Engineer: The target is the R&R chitin-binding domain of cuticle protein AMP1A from the American lobster, Homarus americanus.

Target sequence: DGNFRYEFETSNGIYTQKTGTPGSEGQSNYQGSFRFTLEDGTIAEVTYIADENGFQPSSDLLPVGP

Starting minibinder: GKSFFEVLREIDPELADSLENALKSAPEKDRREFLKELEEMEKNYGLSFESLLNLSDNRREAFKIFLYDTIETEPPGKVDFEEIIFIIFFFLNQ

Structure prediction before any mutation:
Amino acid sequence: DGNFRYEFETSNGIYTQKTGTPGSEGQSNYQGSFRFTLEDGTIAEVTYIADENGFQPSSDLLPVGP
Amino acid sequence: GKSFFEVLREIDPELADSLENALKSAPEKDRREFLKELEEMEKNYGLSFESLLNLSDNRREAFKIFLYDTIETEPPGKVDFEEIIFIIFFFLNQ
Repeated sequence: DGNFRYEFETSNGIYTQKTGTPGSEGQSNYQGSFRFTLEDGTIAEVTYIADENGFQPSSDLLPVGP
Repeated sequence: GKSFFEVLREIDPELADSLENALKSAPEKDRREFLKELEEMEKNYGLSFESLLNLSDNRREAFKIFLYDTIETEPPGKVDFEEIIFIIFFFLNQ
């Protein structure tokens, strides 16, 4: 039906989850996050939304662009 | 240097096939923009896709999982290539 949610986690700390709904133009609208552990113990986490305005990530670790 | 697709195929041939198939199914505009963005990473930002071959085991696994997830959660022709570009850029800068 175009709605979806899933979640995945590995034993070494890779985690992702995504929730989506059908978009009005035939695209999927979705939001989610992923995280993983860097070698120094730092946790990298990105959250995002994707809709008719495009992919819109957010994280303290994000490089700027593209 | 090696192209992104050559590098991706070294990392995971099946993932490379999945991405190439997604590009074949994509609207021409999305395909053209994706290829342009890859070129800009290399030429304008000075990034080398070969750096992806040197990712640590955790980073490489995360890269593959997130990339595969993005490609495979959408029907053909609906894959969000902006997310794919973000993933590539993010892991090149990690």

What is the site like?

Analyst: It is a face of strands rich in aromatic residues, with polar loops alongside. All structures and binding effects here are computed, so they are plausible estimates rather than measurements.

Engineer: Tell me if E82Q+E83Q compromises binding.

Analyst: No, predicted binding is intact. Binder residue 83 loses its salt bridge to target Lys18, but the glutamines preserve hydrogen bonds to the target's Tyr30 and Phe55 backbone. Neither charge seems essential. Without a gain, the starting design stays.

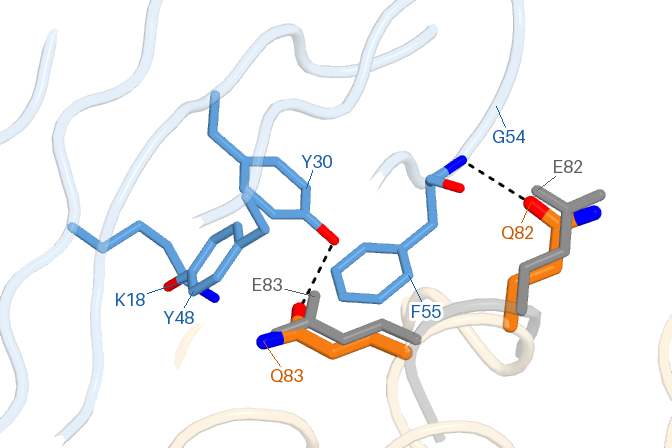
E82Q+E83Q near target Lys18, Tyr30 and Phe55, with old side chains gray, new ones orange and target residues blue. Each close-up shows one of several predicted models, with close polar atoms joined by dashes; the text goes by what most predictions agree on, which may be fewer bonds.

Engineer: True or false: with E72Q+E83Q, the binder no longer binds as well.

Analyst: False; it is predicted to bind about as well. Binder residue 72 has no stable contact either way, and Gln83 again keeps its bond to target Tyr30. The variant is set aside.

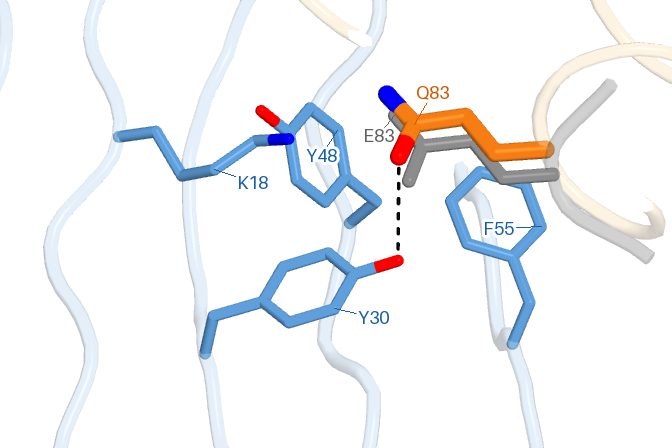
E83Q near target Lys18, Tyr30 and Phe55.

Engineer: Tell me what D80Q+E82K does to affinity.

Analyst: It leaves predicted affinity about unchanged and isn't kept. Hydrogen bonds to the target's Tyr30 and Phe55 backbone disappear, while Gln80 settles against target Ala50, Gly54 and Phe55, perhaps compensating.

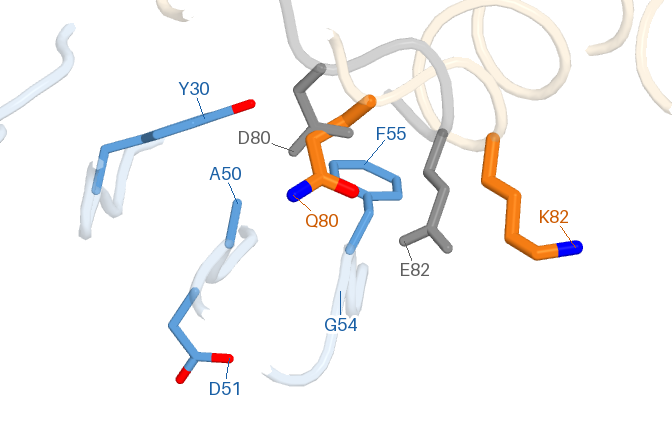
D80Q+E82K near target Tyr30, Ala50, Gly54 and Phe55.

Engineer: Would I65D+F89Y be considered affinity-maturing?

Analyst: No, it erodes predicted affinity and is dropped. Binder Ile65 lies against target Phe8 and Ile14; aspartate keeps only Phe8 and puts a charge on a greasy patch. Tyr89 loses phenylalanine's contact with target Pro63, and hydrogen bonds to target Asn12 and Thr37 vanish elsewhere. Either mutation could be responsible.

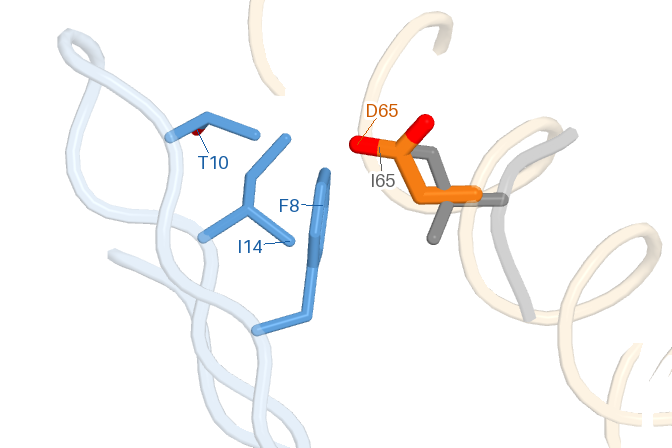
I65D near target Phe8, Thr10 and Ile14.

Engineer: Does E37W+A62F compromise binding?

Analyst: Yes, predicted binding is far worse, so it is discarded. Binder Ala62 nestles against target Ile14 and Phe36, whereas Glu37 has no lasting contact. Phenylalanine may be too bulky there, but the variant cannot be placed reliably, and tryptophan could contribute.

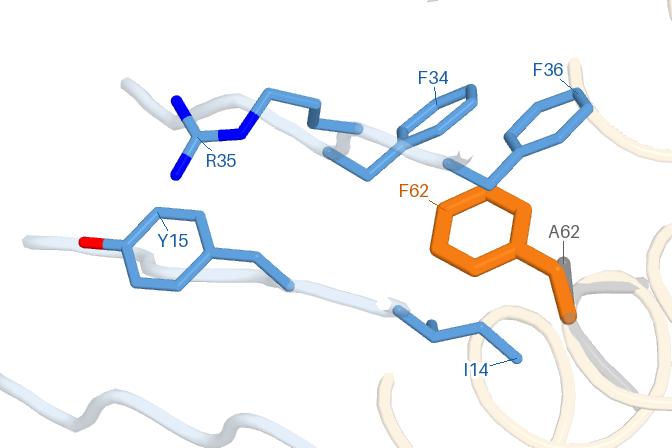
A62F near target Ile14, Phe34 and Phe36.

Engineer: True or false: S56N+D69R binds less well than the best design so far.

Analyst: False; modelled binding is similar. Asn56 preserves serine's hydrogen bond to target Glu39. Arg69 trades aspartate's bond to target Tyr6 for packing against target Phe8. Both positions seem tolerant, and the starting design stands.

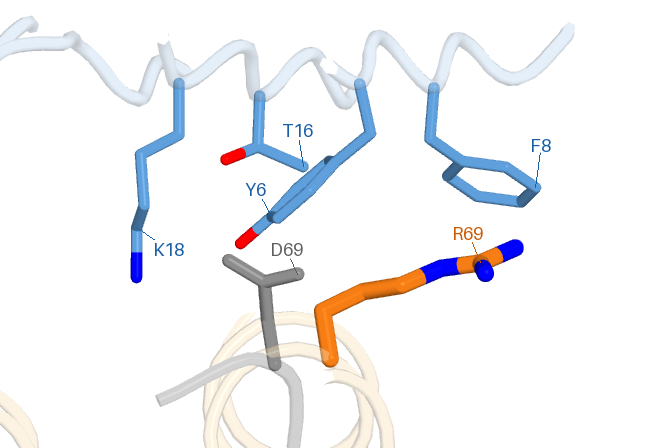
D69R near target Tyr6 and Phe8.

Engineer: What does F66L+F89M do to affinity?

Analyst: It lowers predicted affinity and isn't kept. The original binder rings meet target Phe34 and Pro63, respectively. Nonaromatic replacements may cover those surfaces less well, though their arrangement is too uncertain to tell.

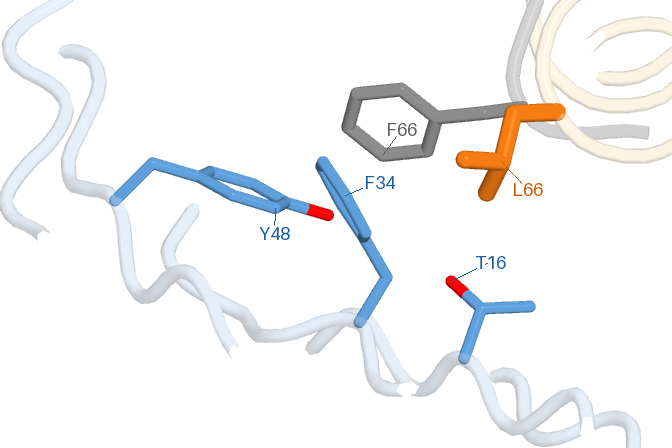
F66L near target Thr16, Phe34 and Tyr48.

Engineer: Would S56N+F66A+F86Y mature affinity?

Analyst: No, computed affinity falls, so it is dropped. S56N is tolerated in an earlier variant, which points to the others. Alanine removes a ring touching target Phe34, and Tyr86 adds a hydroxyl where phenylalanine meets a hydrophobic patch including target Val46 and Phe55. Without a dependable pose, these remain guesses.

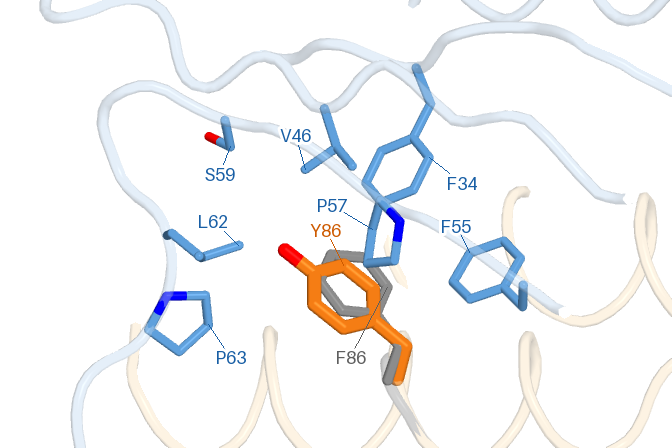
F86Y near target Phe34, Val46, Phe55 and Pro57.

Engineer: Tell me if Y45W+F89V compromises binding.

Analyst: No, predicted binding holds. The binder loses Tyr45's glancing touch on target Pro66 and Phe89's contact with target Pro63, suggesting both are dispensable. The starting design remains the best so far.

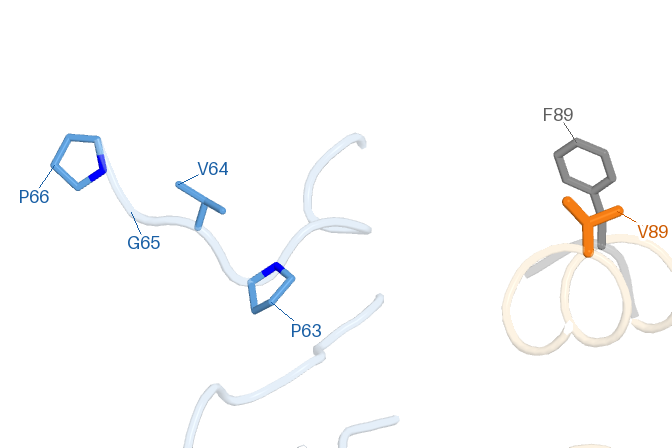
F89V near target Pro63 and Pro66.

Engineer: True or false: with V79A+E82Q+E83Q, the binder no longer binds as well.

Analyst: False; it is predicted to bind better, and all three mutations carry forward. Ala79 rests against target Gly54, where valine has no steady contact, and binder Ile87 now reaches target Phe34. The glutamines keep their hydrogen bonds. Since that pair alone makes little difference, V79A appears decisive in this combination, perhaps by allowing a closer approach.

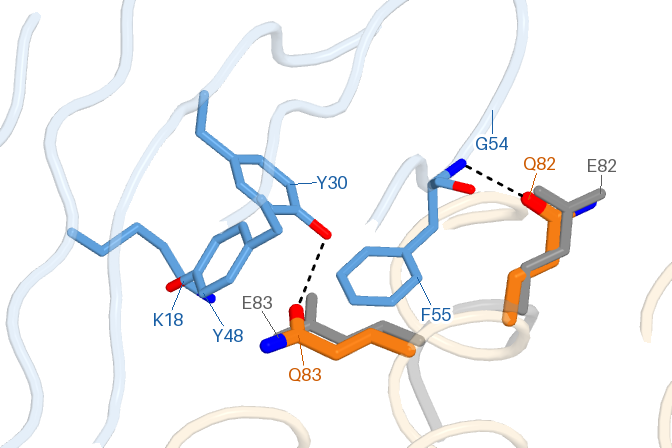
E82Q+E83Q near target Tyr30, Gly54 and Phe55.

Engineer: Tell me what D69T+A79L does to affinity.

Analyst: Expected affinity stays about level, so neither is kept. Leu79 loses the contact with target Gly54, while Thr69 keeps target Tyr6 and adds Thr16. New bonds from binder Glu74 and Gln83 to target Lys18 may help offset the loss.

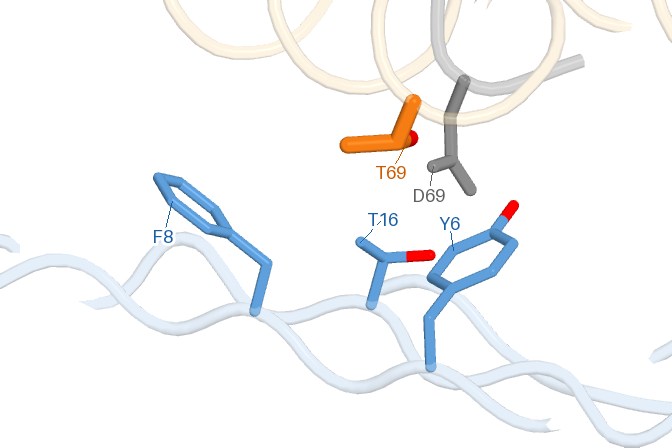
D69T near target Tyr6, Phe8 and Thr16.

Engineer: Would N58Y+E72Q count as affinity-maturing?

Analyst: Yes, slightly, in the prediction, making it the best design so far. Binder Asn58 hydrogen-bonds to target Asn12 and Thr37. Tyrosine bonds to both backbones and also lays its ring against target Ile14 and Phe36. That packing is a plausible cause, since Gln72 makes no stable contact, but neither mutation is tested alone.

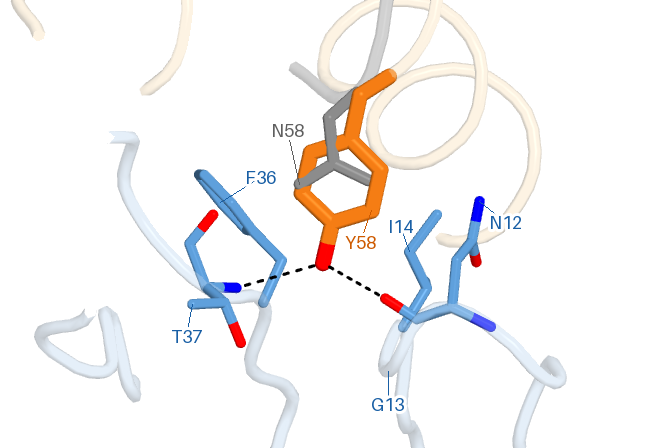
N58Y near target Asn12, Ile14, Phe36 and Thr37.

Engineer: Does S51D+D80L compromise binding?

Analyst: No, modelled binding is intact, though the variant isn't adopted. Neither new side chain engages the target steadily, and target Tyr30 loses its hydrogen bonds from binder Asp80 and Gln83. New bonds from binder Asp69 to target Thr16 and Lys18 may balance that.

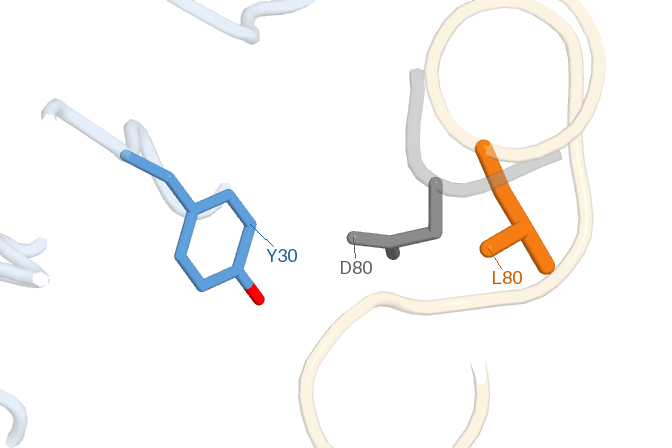
D80L near target Tyr30.

Engineer: True or false: D80V+Q94V binds less well than the best design so far.

Analyst: False; predicted binding is slightly better, and both carry forward. Val80 replaces a hydrogen bond to target Tyr30 with nonpolar packing, which leucine doesn't achieve. Val94 only grazes target Phe36, much as glutamine grazes Leu38. Binder Asp69 and Thr73 also gain bonds to target Lys18, so the credit is uncertain.

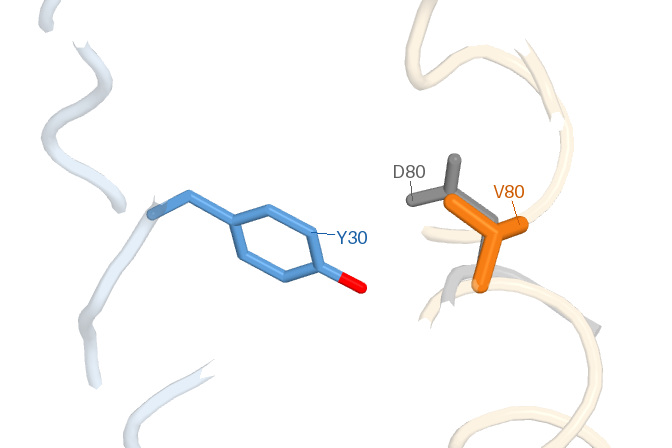
D80V near target Tyr30.

Engineer: What does I87L+V94Q do to affinity?

Analyst: It raises predicted affinity slightly, and both are kept. Leu87 touches target Phe34 just as isoleucine does, and the restored Gln94 merely brushes target Phe36 and Leu38. The contacts don't explain the gain.

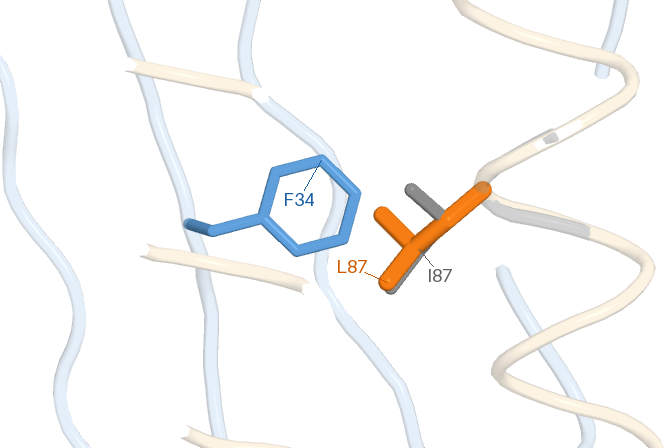
I87L near target Phe34.

Engineer: Which design is best overall?

Analyst: The one carrying N58Y+E72Q+V79A+D80V+E82Q+E83Q+I87L. It is predicted to bind far better than the start, with moderate confidence in its interface.

Final sequence: GKSFFEVLREIDPELADSLENALKSAPEKDRREFLKELEEMEKNYGLSFESLLNLSDYRREAFKIFLYDTIQTEPPGKAVFQQIIFLIFFFLNQ

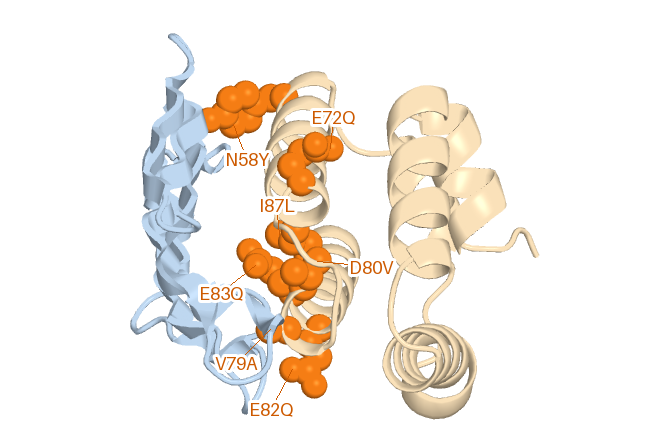
The final complex, with the target pale blue, the binder pale orange and side chains differing from the start as orange spheres.

Engineer: What does this target want from a binder?

Analyst: The predictions favor two helices covering its strands with hydrophobic side chains. Binder Phe66, Phe86, Leu87, Phe90 and Phe91 cover the region around target Phe34, Phe36 and Val46, while Ile65 and small Ala62 meet target Ile14. Around that core, they favor tyrosine at binder position 58 for packing and hydrogen bonding, alanine at 79 and compact valine at 80. Neutral hydrogen-bonding side chains suffice at 82 and 83.

They argue against bulk at binder position 62, charge at 65, losing the ring at 66 and possibly a hydroxyl at 86, though each warning comes from combined mutations.